The binder covers a mostly helical surface of 50S ribosomal protein L29 from Gammaproteobacteria, where hydrophobic patches lie among acidic and basic side chains.

Target: MYSLMDRKKPIASQYSLDKLETLVKRDIARIKGQLARMERVELDPVRASTIATYREMIDARETLLLQIREQSEQFNEKAVG

Starting antibody Fv: VH: QVQLQESGPGLVAPSQSLSITCTVSGFLLSIYFFNWVRQPPGKGLEWLGMIKISGTTYYNSALKSRLSISKDNSKSQVFLKMNSLHTDDTARYYCARKRFTSFDYWGQGTTLTVSS VL: DIVLTQSPASLSASVGETVTITCRASGNVYDMLAWYQQKQGKSPQLLVYYASTLADGVPSRFSGSGSGTQYSLKINSLQPDDFGSYYCQHHSGGSWTFGGGTKLEIK

In silico complex, binder last:
Amino acid sequence: MYSLMDRKKPIASQYSLDKLETLVKRDIARIKGQLARMERVELDPVRASTIATYREMIDARETLLLQIREQSEQFNEKAVG
Amino acid sequence: QVQLQESGPGLVAPSQSLSITCTVSGFLLSIYFFNWVRQPPGKGLEWLGMIKISGTTYYNSALKSRLSISKDNSKSQVFLKMNSLHTDDTARYYCARKRFTSFDYWGQGTTLTVSS
Amino acid sequence: DIVLTQSPASLSASVGETVTITCRASGNVYDMLAWYQQKQGKSPQLLVYYASTLADGVPSRFSGSGSGTQYSLKINSLQPDDFGSYYCQHHSGGSWTFGGGTKLEIK
Repeated sequence: MYSLMDRKKPIASQYSLDKLETLVKRDIARIKGQLARMERVELDPVRASTIATYREMIDARETLLLQIREQSEQFNEKAVG
Repeated sequence: QVQLQESGPGLVAPSQSLSITCTVSGFLLSIYFFNWVRQPPGKGLEWLGMIKISGTTYYNSALKSRLSISKDNSKSQVFLKMNSLHTDDTARYYCARKRFTSFDYWGQGTTLTVSS
Repeated sequence: DIVLTQSPASLSASVGETVTITCRASGNVYDMLAWYQQKQGKSPQLLVYYASTLADGVPSRFSGSGSGTQYSLKINSLQPDDFGSYYCQHHSGGSWTFGGGTKLEIK
């Protein structure tokens, strides 16, 4: 089983990349929803720590999403070419 | 009520070092990413670097060897250091707060002139 | 390694006109593109993010569009307060890139 996080291990198919993109997008949306709800409430130290963690998680996942999309485009270019 | 304010030395000689401080208020520094951007007179915006909530830093690759970004959450301050200044480093220096994929608040900027 | 090329570099227009500013990316940026307005002597201000989402408080006469490598900012019914410089921006793997800017001047 190949991991997209490891750049030396290519993705086996476009279907696998599409599925992974869908999962990552869903995860980003869920975390953003939780973050939005927490931002509507007055801040306390626990909530601040959770917000910080969620913002780091979103950043990491958005970076991963760009990597998935980049790999998908590279795969499509080879298939056309 | 969200405010970012840069402060720095104004004038520095070539080969010296720059230290600029961004002081924030109206929100917690510890829950946002921060960026430094500069703008030479009459020219465009140039990204310098970012500090994440965790303290991890990223730098413009062309400037990386001369840059250092740090912060002190208890003082609500973000710091930019730049070594080995050139006259080409003359610019207005901004700090900016990142939210998701964009910079939603910017300081007013502070001008650095590098001149003999 | 993405380069953002804005056009035109400068533009003259009258109050009430509609203008379009473009940002071309050297590779696909997947809608991870923002637009900023900078009035003379002021700090940049966020207008649009995610290619087409208006930031809070931005008038609806501003709109962003595009996909892939081609993006645009449209300003309907120019107001005196709209003159200044406009920058596009992309985020790529922990780094940020600005376009070269477009200066919008009163005719």

All structures and effects on binding here come from computation, and none from experiment. Each step is compared with the template, the best design up to that point. Numbering is sequential along each chain. Binder residues are marked heavy or light, and the rest belong to the target.

## Step 1: H3 and L1

In your view, is heavy T101R with light V29W a gain or a loss for binding?

Result: A large predicted loss. Heavy T101 only grazes target E62, and light V29 grazes L66. The variant has no reliable pose, so crowding by the larger side chains is only a guess. The template stays.

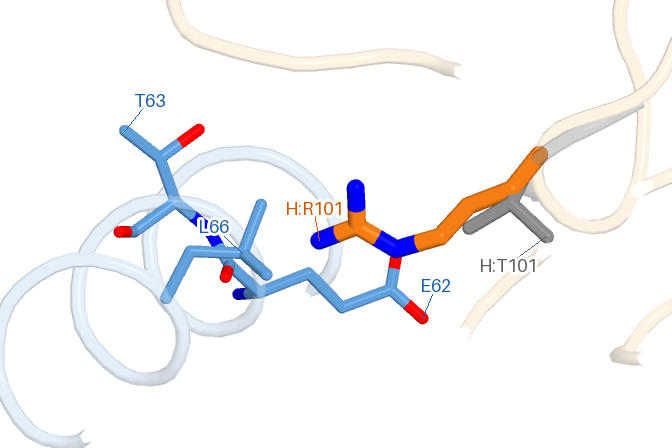
Heavy T101R is laid onto the template's pose near target E62, T63 and L66, with the old side chain gray, the new one orange and the target's residues blue. These views use one predicted model apiece and draw its polar contacts as dashes; only those that persist from model to model count as bonds in the text.

## Step 2: Two tyrosines

Does the variant with heavy Y32P and light Y50W bind less well than the template?

Result: Yes, far less well in the model. Heavy Y32 rests against target R55, while light Y50 hydrogen-bonds to K32 and E62. Proline removes an aromatic face and tryptophan a hydroxyl, but no dependable pose emerges to show which matters. Neither is kept.

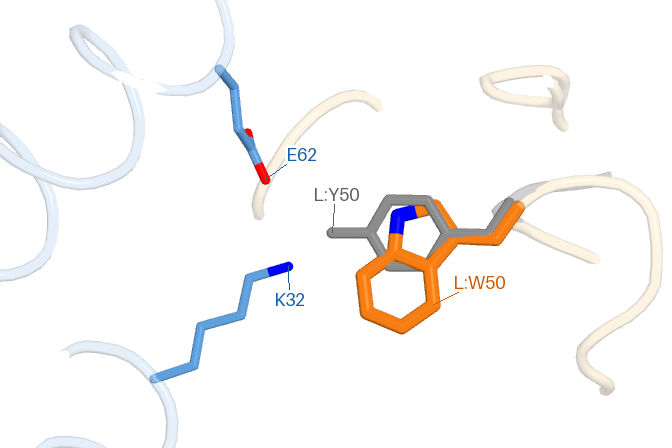
Light Y50W is laid onto the template's pose beside target K32 and E62.

## Step 3: H3, L1 and L3

Are heavy S102G, light Y30I and light S92A together harmful or helpful?

Result: Helpful, the prediction says. Light Y30 lies on target L66, R69 and E70, with hydrogen bonds to E73 and the R69 backbone. Isoleucine gives up those bonds and sits against L65, L66 and R69, plausibly a better match for the leucine patch. Light A92 just reaches L66, and heavy 102 has no lasting contact either way. The credit cannot be divided, and all three enter the template.

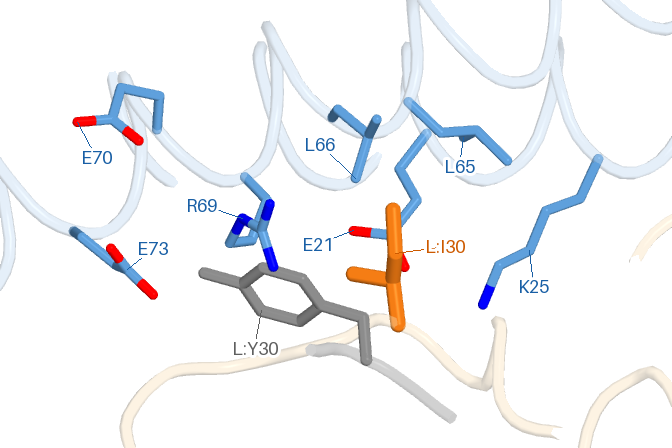
Light Y30I is shown with target L65, L66, R69, E70 and E73.

## Step 4: Aromatics in H3 and L3

What are heavy K98Y and light A92W likely to do to binding?

Result: Likely diminish it greatly. Heavy K98 forms a salt bridge with target E62, which tyrosine cannot do, and tryptophan may be too bulky where light A92 brushes L66. Without a trustworthy pose, both explanations remain inferences. The template is unchanged.

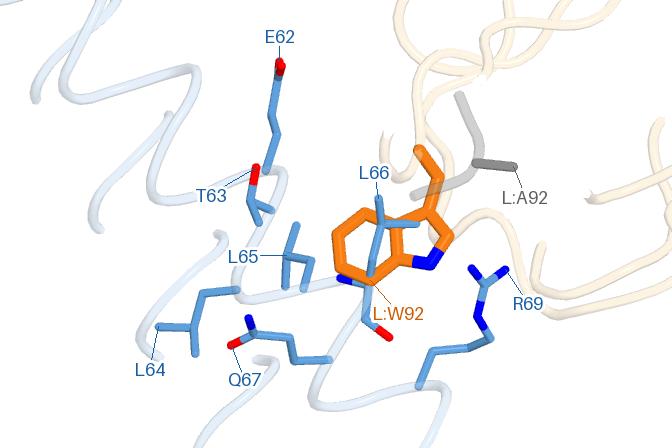
Light A92W is laid onto the template's pose near target E62, L65, L66 and R69.

## Step 5: Around target E62

Would you call heavy T101S with light M32L a gain or a loss?

Result: A predicted gain. Heavy 101 skims target E62 as either residue. Light M32 contacts E62, L65 and L66, and leucine keeps E62 and L66. The less flexible leucine may fit more neatly, but the contacts do not explain the gain. Both mutations carry forward.

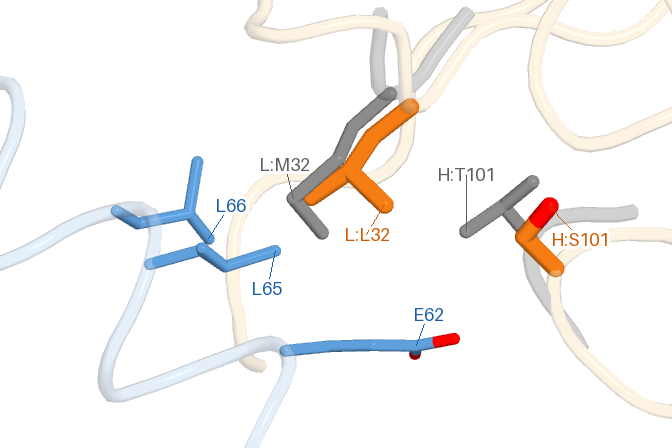
Light M32L and heavy T101S are shown with target E62, L65 and L66.

## Step 6: H1, H3 and L1

Does adding heavy Y32Q, heavy S101K and light N28R make the antibody bind less well?

Result: Yes, less well by prediction. Heavy Q32 keeps a hydrogen bond to target R55 but loses the ring's packing. Heavy K101 gains a salt bridge to E62, while light L32 and light H91 lose their hold on that residue. Light R28 reaches E73 but brings a positive charge close to R69, where asparagine is neutral. These costs may outweigh the new bridge, and the template stands.

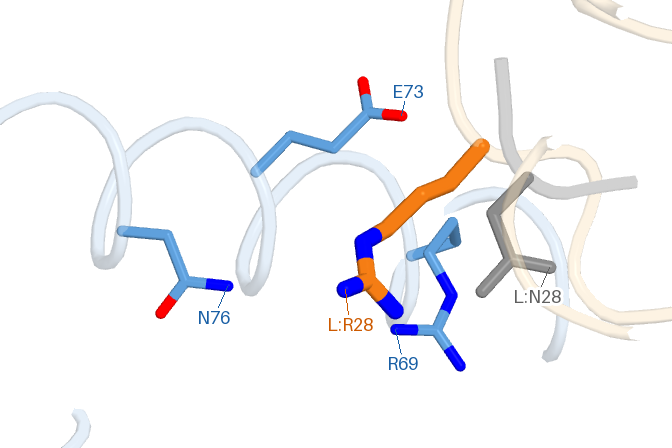
Light N28R is shown with target R69, E73 and N76.

## Step 7: Two isoleucines

Is heavy I31L with heavy I53N harmful or helpful?

Result: Very harmful, as modelled. Heavy I31 nestles against target A48, I51 and A52; leucine trades A52 for L43. Heavy I53 lies against A52 and E56; asparagine replaces the A52 packing with a hydrogen bond to its backbone. The pose shifts, suggesting that hydrophobic cover of A52 helps seat the antibody. Both are dropped.

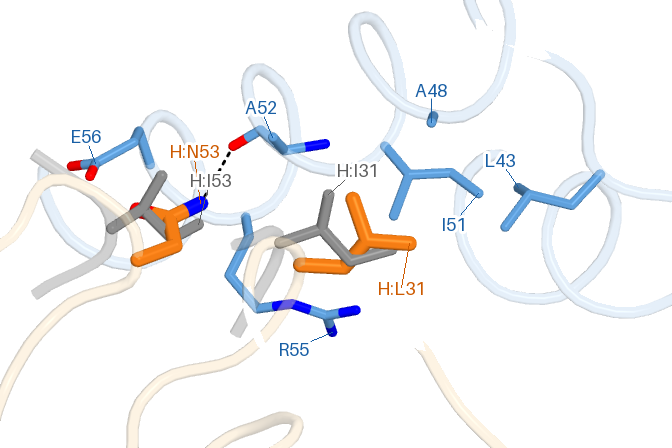
Heavy I31L and I53N are shown with target L43, A48, I51, A52, R55 and E56.

## Step 8: H3 and the light framework

What is heavy F100Y with light Y49E likely to do to binding?

Result: Likely enhance it. The ring at heavy 100 stays against target K32 and L35, loses I58, and gains a hydrogen bond to E39 through its new hydroxyl. At light 49, a salt bridge to K32 replaces tyrosine's hydrogen bond and packing. Each gives a charged target residue a suitable partner, so either could contribute. The pair joins the template.

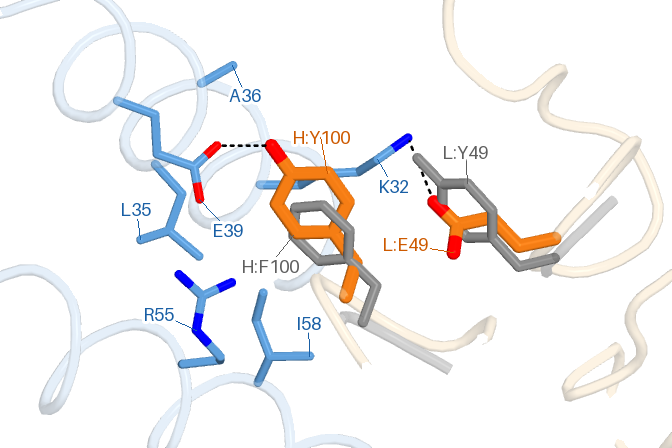
Heavy F100Y and light Y49E are shown with target K32, L35, E39 and I58.

## Step 9: Light 30 and 49

Do you expect a gain or a loss from light I30Y with light E49Y?

Result: A loss, by computation. Light Y30 reaches target E21 and K25 but leaves L66, which isoleucine covers. Light Y49 finds no stable contact, so the salt bridge to K32 disappears. Either loss could account for the outcome, and the template keeps both of its residues.

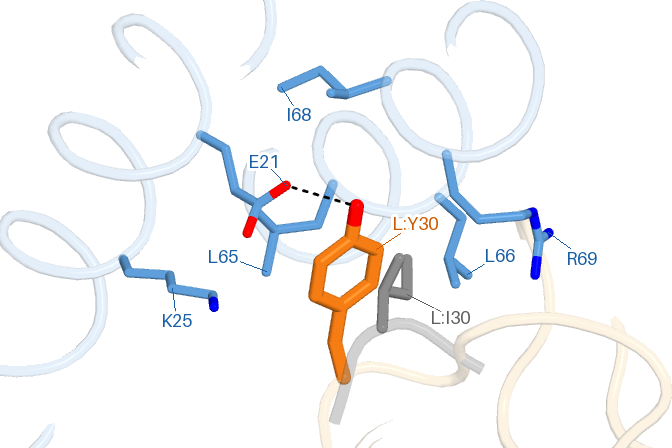
Light I30Y is shown with target E21, K25, L65, L66 and R69.

## Step 10: H2, H3 and L1

Does the variant with heavy S54P, heavy R99F and light D31E bind less well than the template?

Result: Yes, the model has it binding much less well. The template has salt bridges from heavy R99 to target E39 and from light D31 to K25. The variant docks differently and has neither: heavy F99 lies against target D27, I31, M57 and R61, and light E31 grazes R37. Heavy P54 presses on E56, which serine only skims. Losing the arginine anchor may explain the move. None is retained.

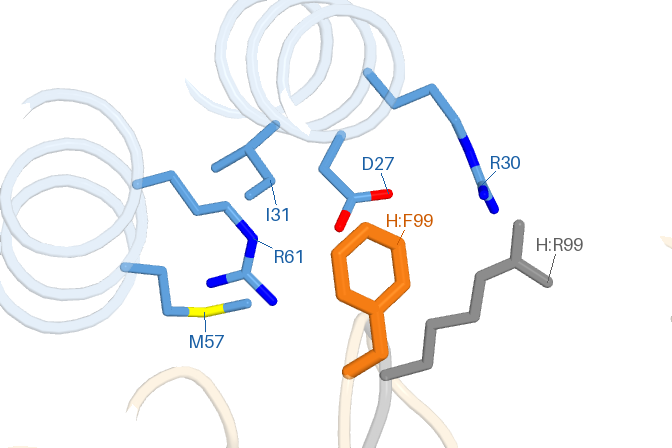
Heavy R99F is shown with the binders superimposed, near target D27, I31, M57 and R61.

## Step 11: Charges in H3 and L3

Is heavy R99E with light A92K harmful or helpful?

Result: Predicted to be very harmful. Heavy E99 pairs with target R55 but faces the like charge of E39, arginine's former partner. Light K92 gains a salt bridge to E70 and loses the backbone hydrogen bond to R69. The links from heavy Y100 to E39 and light E49 to K32 also break, so the new charge pairs appear to cost more than they bring. The template stays.

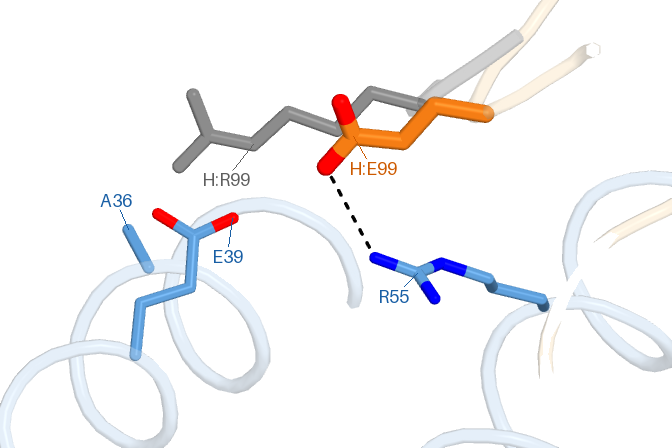
Heavy R99E is shown with target A36, E39 and R55.

## Step 12: Position 31 in each chain

What are heavy I31Y and light D31Q likely to do to binding?

Result: Likely diminish it sharply. Heavy Y31 still touches target A48 and A52 but loses I51, suggesting that isoleucine's shape suits this patch better. Light Q31 offers K25 a neutral hydrogen bond in place of a salt bridge, and the bridge from light E49 to K32 goes too. Neither mutation is adopted.

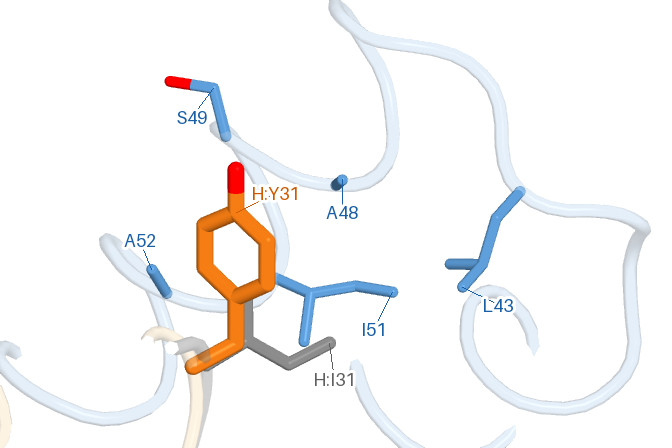
Heavy I31Y is shown with target L43, A48, I51 and A52.

## Step 13: H1 and L1

Would you judge heavy L28P with light I30Y a gain or a loss?

Result: A predicted loss. Heavy 28 contacts target L43 as either leucine or proline. Light Y30 again reaches E21 and K25 while leaving L66, and light E49 loses its bridge to K32. The repeat of step 9 casts suspicion on the tyrosine, though it is never tested alone. The template holds.

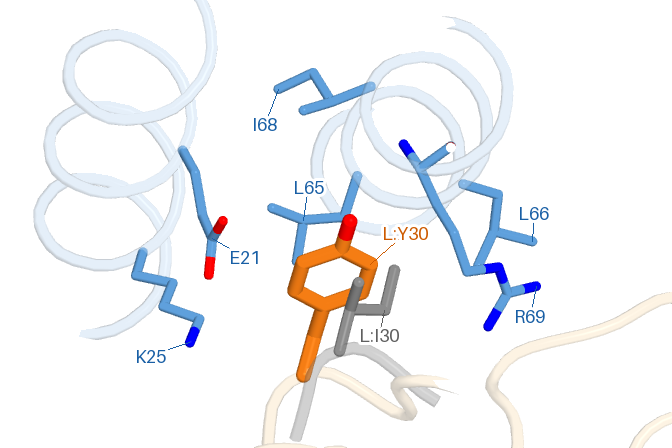
Light I30Y is shown beside target E21, K25, L65, L66 and R69.

## Step 14: Three amides

Do heavy Y32Q, light N28Q and light Y50N make the antibody bind less well?

Result: Yes, far less well in the prediction. Heavy Q32 hydrogen-bonds to target E42 and R55 but no longer packs on R55. Light Q28 moves its backbone hydrogen bond from R69 to E73. Light Y50 covers I28 and bonds to E62, whereas asparagine merely brushes K32. Heavy R99 also loses E39. Amides seem poor substitutes for the two rings, and all three mutations are discarded.

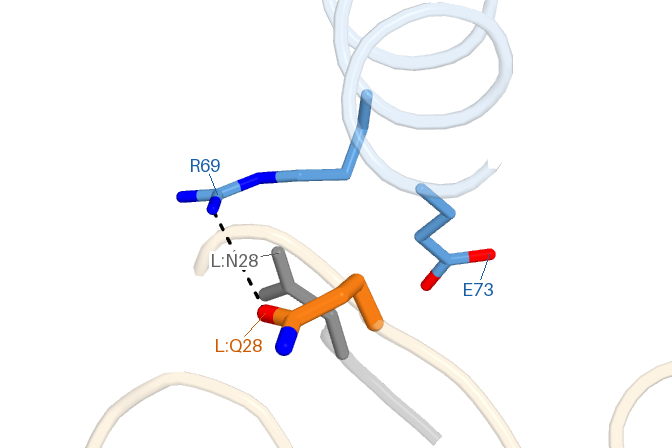
Light N28Q is shown with target R69 and E73.

## Step 15: Two hydroxyls

Is heavy F33Y with light A92S harmful or helpful?

Result: Neither, as far as the model can tell. The ring at heavy 33 trades target E56 for R55, stays on D59 and gains a hydrogen bond to it. Light S92 loses the backbone bond to R69 and grazes L66. The changes may cancel, and the template remains.

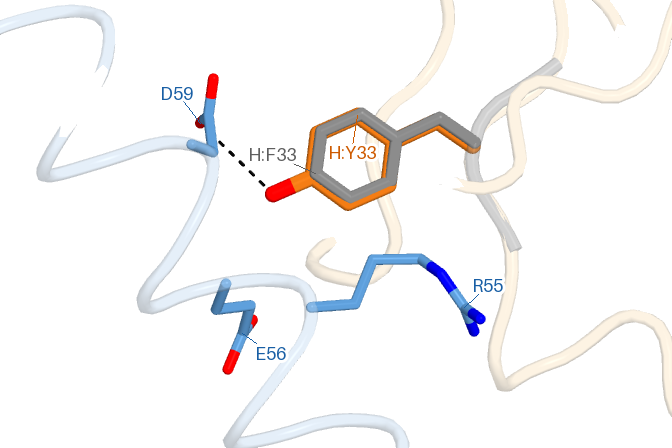
Heavy F33Y is shown with target R55, E56 and D59.

## Step 16: H2, H3 and L3

What are heavy K52R, heavy R99N and light H91R likely to do to binding?

Result: Likely diminish it. Heavy R52 keeps lysine's salt bridge to target D59 and adds E56. Light R91 bridges D59 and E62, where histidine hydrogen-bonds to E62. Heavy N99 bonds to R55 but gives up the E39 bridge, which the extra charge pairs apparently do not make up for. None is kept.

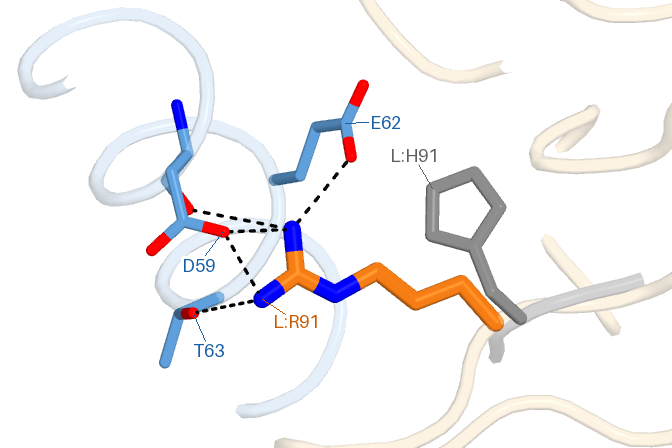
Light H91R is shown with target D59, E62 and T63.

## Step 17: Two aspartates

In your view, is heavy Y100D with light E49D a gain or a loss?

Result: A computed loss. Heavy D100 forms a salt bridge with target K32 but gives up tyrosine's contacts with L35 and E39. Light D49 loses touch with K32, perhaps because it is shorter than glutamate. The lysine simply changes partners while the ring's contribution is lost, and the template stays.

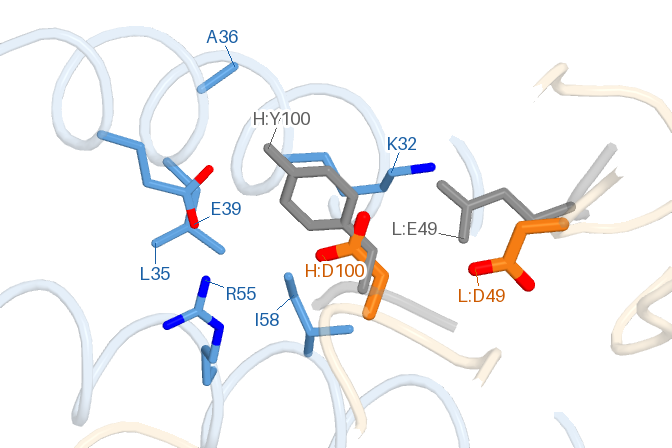
Heavy Y100D and light E49D are shown with target K32, L35 and E39.

## The resulting design

The best design is the template from step 8, predicted to bind far better than the start and with a confidently modelled interface. It carries heavy F100Y, T101S and S102G, and light Y30I, M32L, Y49E and S92A.

Final sequence: VH: QVQLQESGPGLVAPSQSLSITCTVSGFLLSIYFFNWVRQPPGKGLEWLGMIKISGTTYYNSALKSRLSISKDNSKSQVFLKMNSLHTDDTARYYCARKRYSGFDYWGQGTTLTVSS VL: DIVLTQSPASLSASVGETVTITCRASGNVIDLLAWYQQKQGKSPQLLVEYASTLADGVPSRFSGSGSGTQYSLKINSLQPDDFGSYYCQHHAGGSWTFGGGTKLEIK

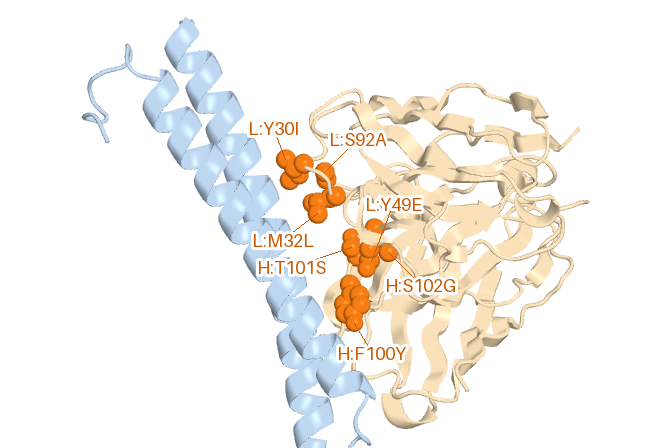
The whole final complex is shown with the target pale blue, the binder pale orange and the side chains that differ from the start as orange spheres.

## What the target wants

Every step changes several residues, so preferences at single positions are inferences. On the hydrophobic patches, the predictions favor isoleucine: heavy I31 on target A48, I51 and A52, heavy I53 on A52, and light I30 on L65 and L66. They favor aromatic rings at heavy Y32 against R55, heavy Y100 between K32, L35 and E39, and light Y50 over I28 and E62. Heavy 33 accepts phenylalanine or tyrosine.

The favored charge pairs are heavy R99 with target E39, light E49 with K32 and light D31 with K25. Every variant replacing one of these binder residues is predicted to bind less well. Heavy K52 partners D59, and light H91 and L32 meet E62.

The predictions lean toward small residues at heavy 101 and light 92. They argue against bulk at those positions, a positive charge beside target R69, a negative one beside E39, and adding salt bridges at the expense of established contacts.